The target is a Phocaeicola protein annotated as containing an RNA polymerase alpha subunit C-terminal domain, and the sequence used may be just one domain of it. The site was a largely helical surface with adjoining loops, and the binder was a nanobody (VHH). Since structures and binding effects alike were predicted by a model, experiments might show something different.

Target sequence: MGIVEKKLRTMAIRALCQGGFMKVNWCMRNEVKYTIESINVEVLIGTPDEDFKKYRGVGDKVLVEILKIRDKVKSLYNYD

Starting nanobody: QVQLQESGGGLEQPGGSLRLSCATSGVTSSIFLIGWYRQAPGKQRELVATFTRSGNRVYADFVEGRFTISRDNAKNTVYLQMNGLRPEDTAVYYCHAARRDSSTRKFYHYWGQGTQVTVSS

Predicted starting complex, target first:
């Protein structure tokens, strides 16, 4: 993952934390590990794509990164 | 295939109360999220409150304990009790449902027509 992609992913994670979809619980070896609170998984998956743009710093590029994270969450929770 | 019909909007004074209703019909068994969004003129639509299939209630921070989401499964109806209304709560309130079709694995969003809530001094 390139430097620009890592920055966009970080902005996406910050926006998801701002919205209450994710909680930063732990970091090790320059890697940030995130835990999605169980009460918010359904809300994350059920939020219309464009509604993520209400969070600070979320334009089209950051939105793409948010949707990638959501796709991983869908897979982890057997929604895909 | 899911129909949502809102009612209960109107004009209120600051500090007043309204109760919104959302009747649901159609293919409701695969709905995993149902609740309320609002959109004020010139603003982006935002989540107000929602029920999850797992039984959790989720509220936006701006609700600050003033609104309560509830449901009556026998009537297939979801309610939003709005207390302590403020002028900034003025918006069109939309019922929203998210559904997952298990056979296609696709996600669908359904919206009602909206009900106007106006809070003026």
């Amino acid at each position: 993952m390139g430097i620009v992609e890592k920055k966009l992913r970080t902005m996406a994670i910050r926006a998801l934390c701002q919205g209450g979809f994710m909680k930063v619980n732990w970091c090790m070896r320059n890697e940030v590990k995130y835990t999605i609170e169980s009460i918010n998984v359904e809300v994350l998956i059920g939020t219309p794509d464009e509604d993520f743009k209400k969070y600070r710093g979320v334009g089209d590029k950051v939105l793409v990164e948010i949707l990638k994270i959501r796709d991983k969450v869908k897979s982890l929770y057997n929604y895909d | 295939q899911v129909q949502l019909q809102e009612s209960g909007g109107g004009l209120e004074q600051p500090g007043g109360s309204l109760r919104l209703s959302c009747a649901t019909s159609g293919v409701t068994s695969s709905i995993f999220l149902i609740g309320w969004y609002r959109q004020a003129p010139g603003k982006q639509r935002e989540l107000v409150a929602t029920f999850t299939r797992s039984g959790n209630r989720v509220y936006a921070d701006f609700v600050e304990g003033r609104f309560t989401i509830s449901r009556d499964n026998a009537k297939n109806t979801v309610y939003l009790q709005m207390n302590g209304l403020r002028p900034e709560d003025t918006a069109v309130y939309y019922c929203h449902a998210a559904r997952r079709d298990s056979s296609t694995r696709k996600f669908y969003h359904y919206w009602g027509q909206g009900t106007q809530v106006t809070v003026s001094s």

Numbering runs sequentially along each chain and follows no antibody scheme. In the starting design, CDR1 lay against the target helix bearing Glu42, Val43, Ile45 and Gly46, and CDR2 hydrogen-bonded to Glu42. CDR3 reached target Pro48, Lys74, Tyr79 and Asp80, while the framework met target Asp51, Lys53 and Lys54.

Each variant was made from and compared with the template, the best design up to that point. Below, residues belong to the binder unless marked as the target's.

## Variant 1: S54N, N56T

With S54N and N56T in CDR2, predicted affinity stayed about level, and the starting design remained the template. Ser54 had hydrogen-bonded to target Glu42 through both backbone and side chain, and Asn56 had rested on target Ile39. Neither replacement made a steady contact, which suggests that those interactions were dispensable here.

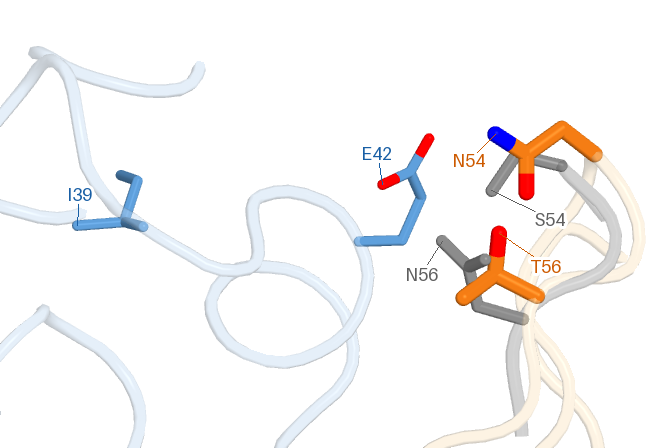
S54N and N56T near target Ile39 and Glu42, with old side chains in gray, new ones in orange and target residues in blue. Each close-up shows one of several predicted models, with close polar atoms joined by dashes; the description keeps to bonds found in a majority of the models.

## Variant 2: L33Y, S54N, F107L

Predicted affinity fell when L33Y in CDR1 was combined with S54N and the CDR3 edit F107L. Tyr33 gained a hydrogen bond to the backbone of target Glu42 but lost Leu33's contact with target Val43. Asn54 kept a backbone hydrogen bond to target Glu42. Phe107 had spanned target Ile45, Lys74 and Tyr79, whereas the smaller leucine reached only Ile45. The lost packing may have outweighed the new polar contact.

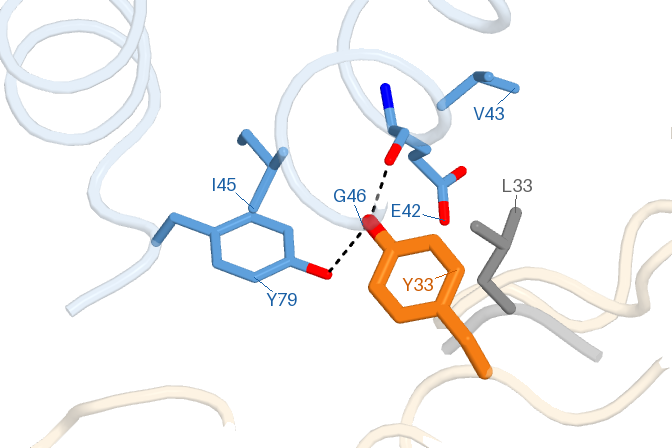
L33Y with target Glu42, Val43, Ile45, Gly46 and Tyr79.

## Variant 3: A98G, F107L

The CDR3 edits A98G and F107L brought a large decrease in predicted affinity, and the model could not place the binder reliably. In the template, Ala98 lay against target Gly46. Glycine leaves a helix surface exposed for close approach, so removing the facing methyl group may have opened a gap, on top of the loss of the Phe107 ring.

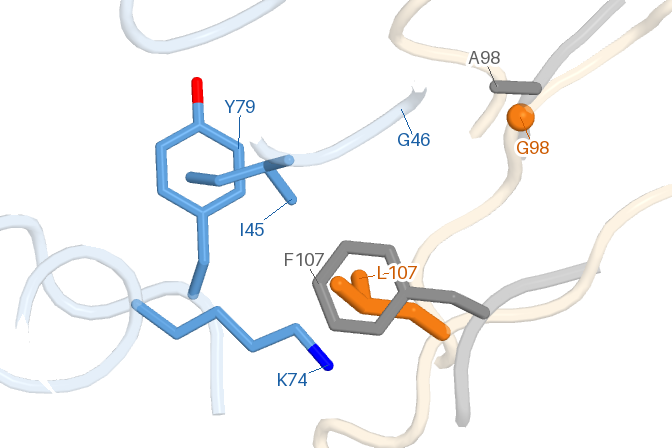
F107L and A98G beside target Ile45, Gly46, Lys74 and Tyr79.

## Variant 4: L33F, R53E, F107K

Predicted affinity dropped sharply with L33F, R53E and F107K, one edit in each CDR. No dependable binding position emerged, so any cause is inferred from the template. R53E put a negative charge where the backbone had bonded to acidic target Glu42. F107K replaced a ring with a positive charge beside target Lys74, and L33F added bulk against the helix.

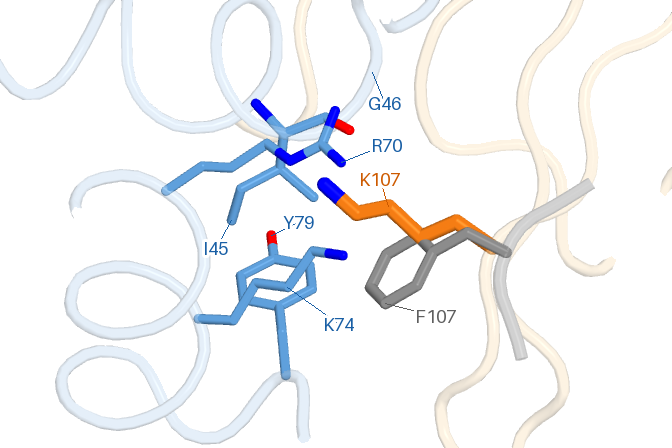
F107K laid onto the template's pose, with target Ile45, Gly46, Arg70, Lys74 and Tyr79.

## Variant 5: T52R, H109N

T52R in CDR2 and H109N in CDR3 lowered predicted affinity greatly and left the pose uncertain. Thr52 had hydrogen-bonded to target Glu42 at close range. Arginine complements that charge but may have been too long for the space. Asn109 also lacked the histidine ring that had covered target Gly46 and Pro48.

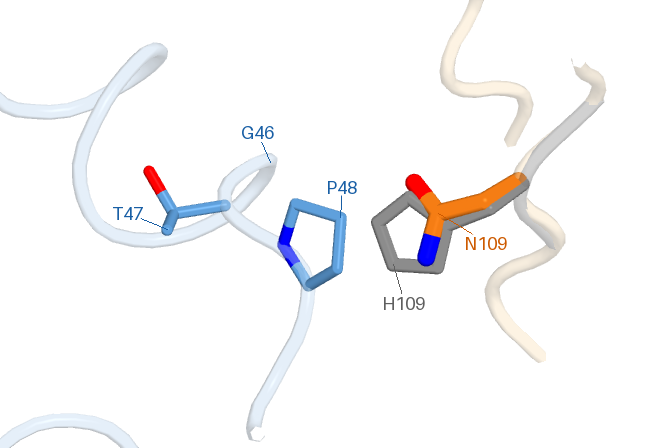
H109N overlaid on the template's pose near target Gly46, Thr47 and Pro48.

## Variant 6: R53G, S54Y, N56G

After the CDR2 edits R53G, S54Y and N56G, predicted affinity fell steeply, with no convincing complex. The backbones at positions 53 and 54 had both bonded to target Glu42. Two glycines could have loosened the turn that presented them, while tyrosine placed a large ring where a small hydroxyl group had bound.

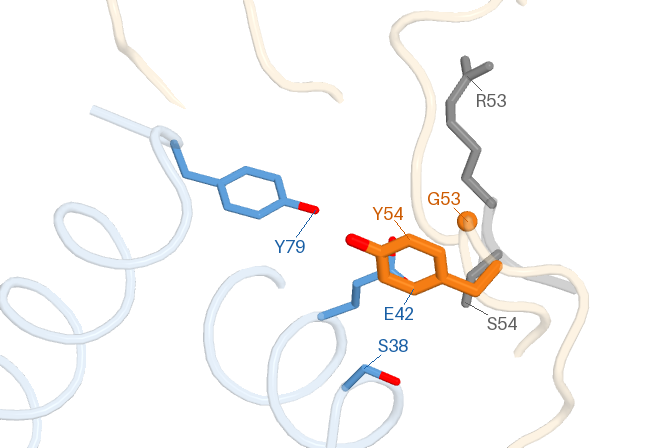
S54Y and R53G with target Ser38, Glu42 and Tyr79.

## Variant 7: F32A, R100L

A large fall in predicted affinity followed F32A in CDR1 and R100L in CDR3. The binder's placement was unresolved. Phe32 had covered target Glu42, Ile45 and Gly46, a stretch too broad for alanine. Arg100 had leaned on target Tyr79 and hydrogen-bonded to its backbone, a bond that a leucine side chain cannot make. Either loss could have mattered.

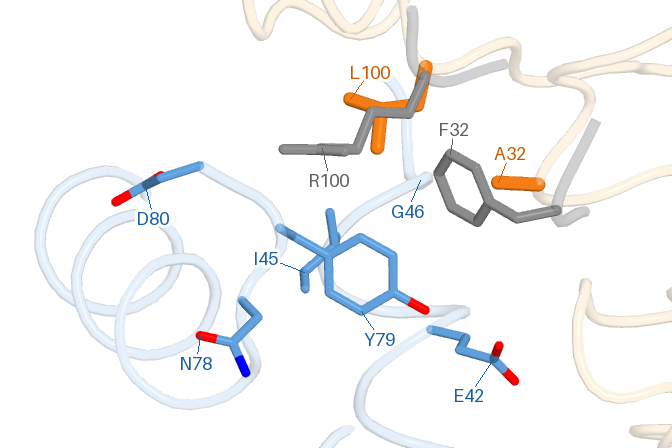
R100L and F32A among target Glu42, Ile45, Gly46, Asn78, Tyr79 and Asp80.

## Variant 8: F32H, S54A

Predicted affinity decreased with F32H and S54A, and again the pose was unreliable. Histidine kept a ring at position 32, but a smaller, more polar one that may suit target Ile45 less well. Ala54 had no hydroxyl to offer target Glu42, although variant 1 had given up that bond at no evident cost.

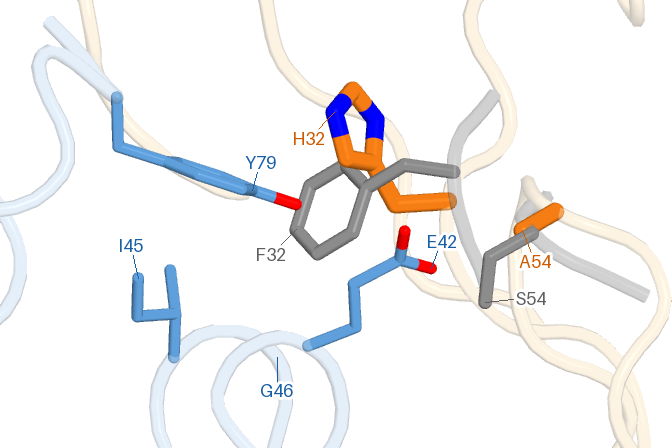
F32H and S54A alongside target Glu42, Ile45, Gly46 and Tyr79.

## Variant 9: V58I, H96S

Pairing V58I in CDR2 with H96S in CDR3 sent predicted affinity far down, and no trustworthy pose was found. Val58 had touched target Val43, and isoleucine added only one carbon there. Serine removed the His96 ring that had sat against target Pro48. That was the larger chemical change, though its effect was not isolated.

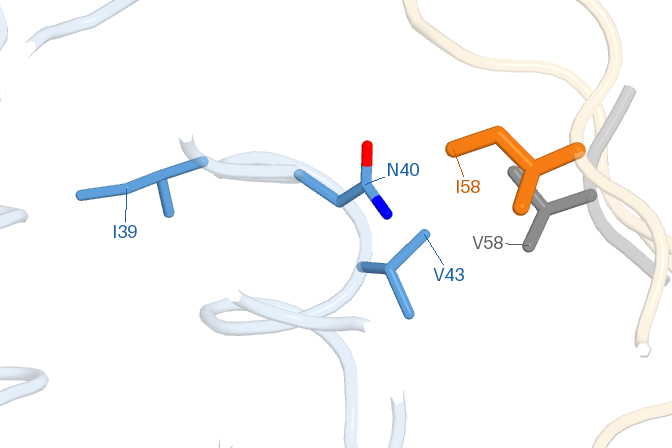
V58I next to target Ile39, Asn40 and Val43.

## Variant 10: T52S, S54N

With T52S and S54N, predicted affinity rose, and this variant became the template. Ser52 kept threonine's hydrogen bond and packing with target Glu42. Asn54 retained the backbone bond to that glutamate and lay against it, without serine's side-chain bond. Elsewhere, Arg105 gained a hydrogen bond to the backbone of target Asn78, while Gln44 lost contacts with target Lys53 and Lys54, and Asn56 left target Ile39. Dropping the methyl at position 52 may have eased the fit, but neither edit was tested alone.

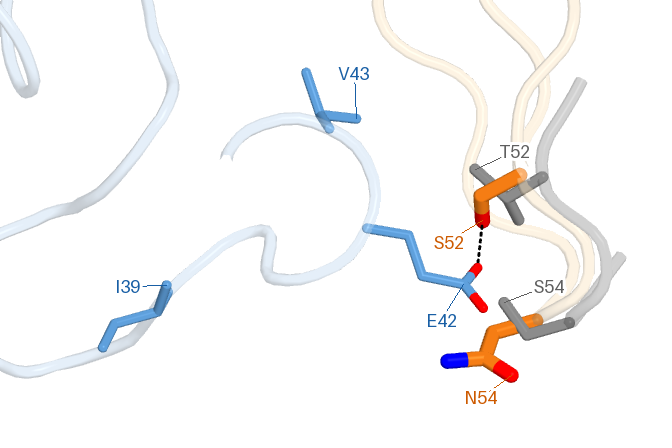
T52S and S54N with target Ile39, Glu42 and Val43.

## Variant 11: L33Y, S52D, N56Q

L33Y, S52D and N56Q together caused a steep decrease in predicted affinity, leaving no credible pose. Aspartate replaced the hydroxyl that had bonded to target Glu42 with a like charge, which probably repelled it. Tyr33 added bulk against the helix. Asn56 had only grazed target Asn40, so it had little contact to lose.

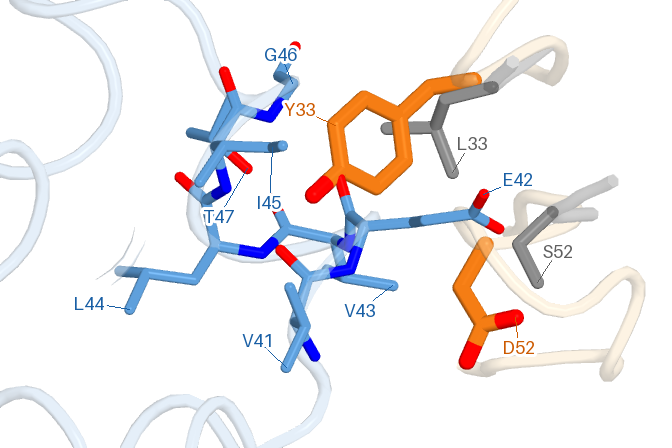
L33Y and S52D laid onto the template's pose along the target stretch from Val41 to Thr47.

## Variant 12: N56T, R57I

Predicted affinity increased with N56T and R57I in CDR2, and both were carried into the new template. Thr56 settled against target Asn40, which asparagine had only brushed. Position 57 made no steady target contact before or after, so any effect there was presumably indirect. N56T had also been part of the neutral variant 1, so its value may depend on its neighbors.

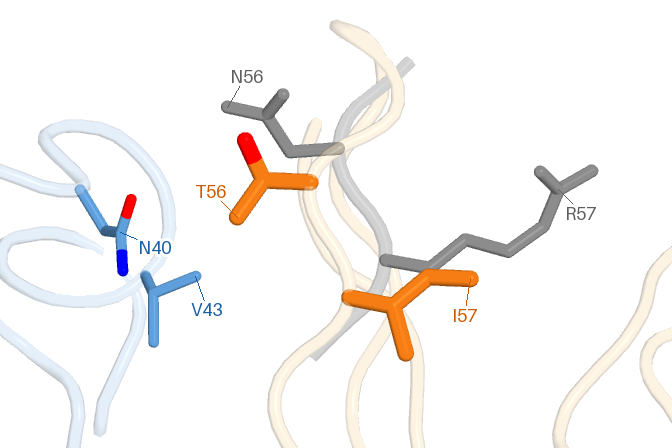
N56T and R57I near target Asn40 and Val43.

## Variant 13: I34V, V58L, R105K

The edits I34V, V58L and R105K, one per CDR, raised predicted affinity and gave the next template. Leu58 reached target Gly20, whereas the shorter valine had touched target Val43. Lys105 stayed against acidic target Asp80 and kept the positive charge, but lost arginine's hydrogen bond to that residue's backbone. Position 34 had no steady target contact in either form, and Leu33 lost its contact with target Glu42. Leucine's longer reach is one plausible, unisolated source of the gain.

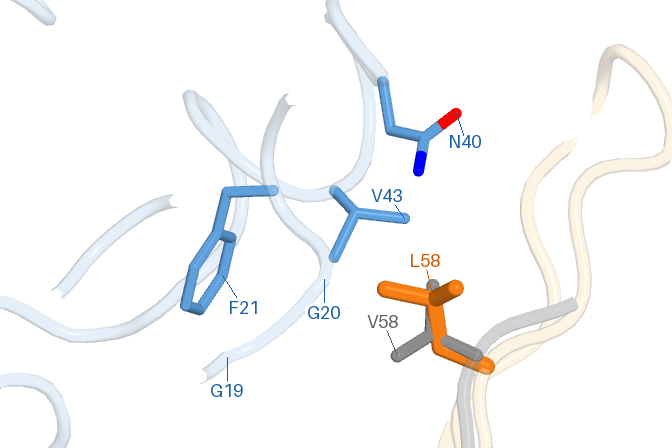
V58L with target Gly19, Gly20, Phe21, Asn40 and Val43.

## Variant 14: S52F, F107I

Predicted affinity fell a long way with S52F and F107I, and the model settled on no clear pose. Phenylalanine at position 52 could not hydrogen-bond to target Glu42 and probably crowded it. Isoleucine kept position 107 hydrophobic but lacked the flat ring that had bridged target Ile45, Lys74 and Tyr79.

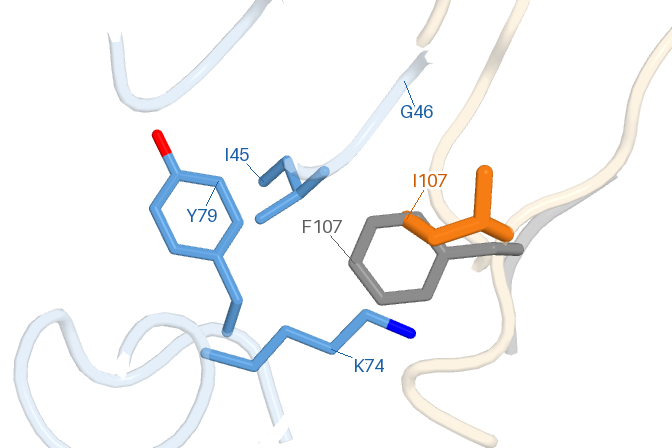
F107I overlaid on the template's pose beside target Ile45, Gly46, Lys74 and Tyr79.

## Variant 15: L58A, F107H

L58A with F107H produced a large decrease in predicted affinity. His107 kept all of phenylalanine's partners and added a hydrogen bond to the backbone of target Tyr79. Ala58, however, lost target Gly20 and only skimmed target Val43, while Thr50 and Thr56 came away from target Val43 and Asn40, respectively. The loosened CDR2 packing could explain the fall, as could the cost of partly burying a more polar ring.

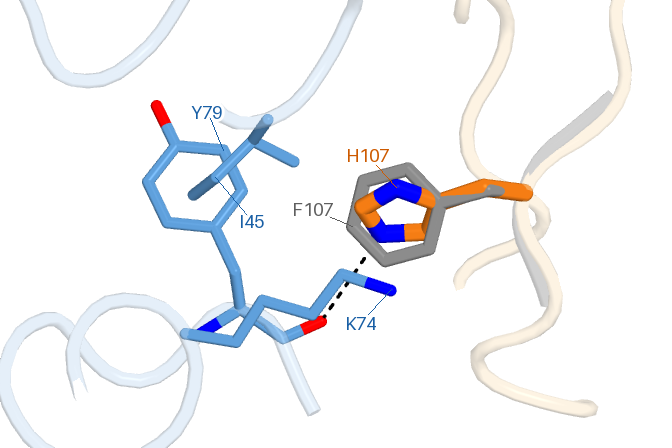
F107H with target Ile45, Lys74 and Tyr79.

## Variant 16: T56Y, F107A

Under T56Y and F107A, predicted affinity dropped heavily. Tyr56 kept threonine's contact with target Asn40, added a hydrogen bond to it and reached target Val43, which Thr50 no longer touched. Ala107 made only glancing contact with target Ile45 and none with target Lys74 or Tyr79. The extra CDR2 contacts apparently could not offset the missing ring.

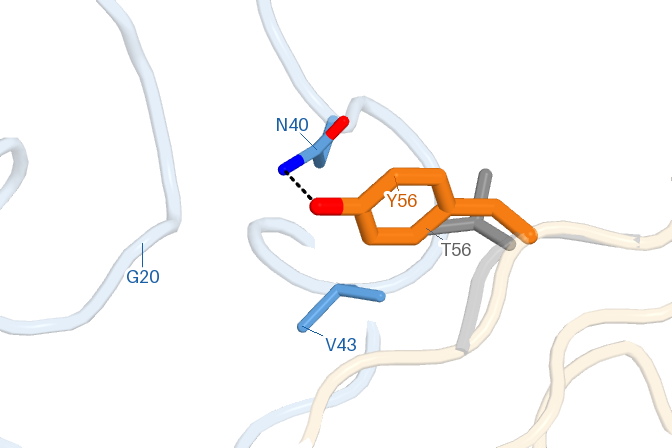
T56Y near target Gly20, Asn40 and Val43.

## Variant 17: L33F, T50S, T56S

Predicted affinity decreased sharply with L33F, T50S and T56S, and the pose was poorly defined. Leu33 had fitted against target Val43 and Gly46, where phenylalanine may have been too bulky. The CDR2 edits each removed a methyl group, from threonines that had touched target Val43 and Asn40.

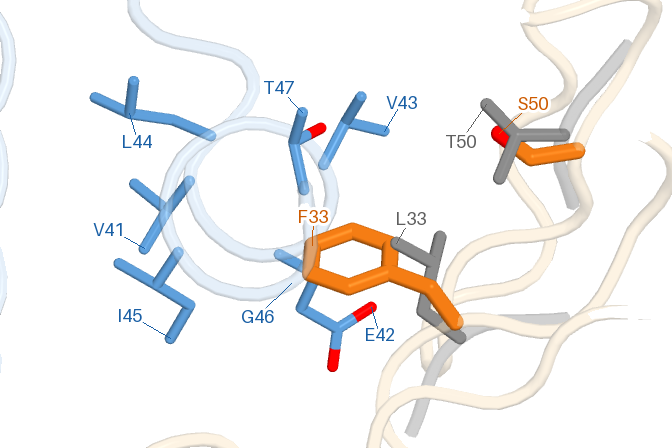
L33F and T50S laid onto the template's pose along target residues Val41 to Thr47.

## The resulting design

Variant 13 was the best overall, with a confidently modelled interface and a predicted affinity far above that of the start. It carried I34V, T52S, S54N, N56T, R57I, V58L and R105K.

Final nanobody: QVQLQESGGGLEQPGGSLRLSCATSGVTSSIFLVGWYRQAPGKQRELVATFSRNGTILYADFVEGRFTISRDNAKNTVYLQMNGLRPEDTAVYYCHAARRDSSTKKFYHYWGQGTQVTVSS

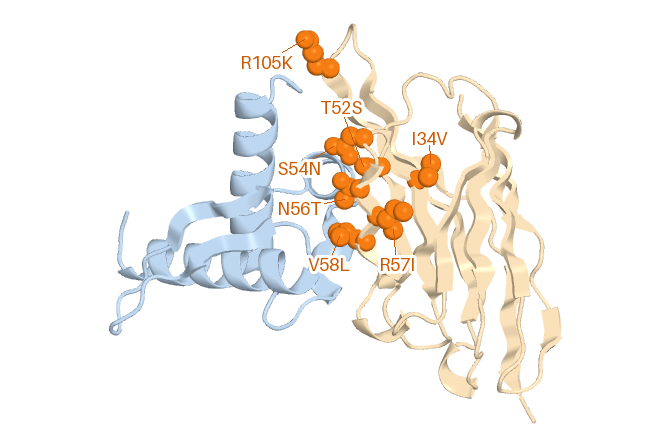
The whole final complex, with the target in pale blue, the binder in pale orange and side chains that differ from the start as orange spheres.

## What the target wants

The predictions favored close, largely nonpolar packing over target Val43, Ile45, Gly46 and Pro48. Phe32, Leu33 and Ala98 covered the helix, while the rings of His96, His109 and Trp111 met the proline. Phe107 linked target Ile45, Lys74 and Tyr79, and every variant that replaced it lost predicted affinity, though always alongside other edits.

At target Glu42, the predictions favored a small hydroxyl side chain at position 52, backed by backbone hydrogen bonds from positions 53 and 54. Nearby, Thr50, Thr56 and Leu58 supplied compact packing against target Val43, Asn40 and Gly20. Polar contacts lined the edges: Arg100 bonded to the backbone of target Tyr79, Lys105 lay against target Asp80, and framework Arg45 and Glu46 formed salt bridges with target Asp51 and Lys54.

The modelled results argued against aromatic bulk at position 33, large side chains at 52, acidic residues near target Glu42, and shrinking the side chains that cover the helix and proline. Since edits always came in groups, these preferences remain inferences. Predicted affinity rose through mostly conservative changes, chiefly in CDR2, while added hydrogen bonds did not rescue variants that gave up packing elsewhere.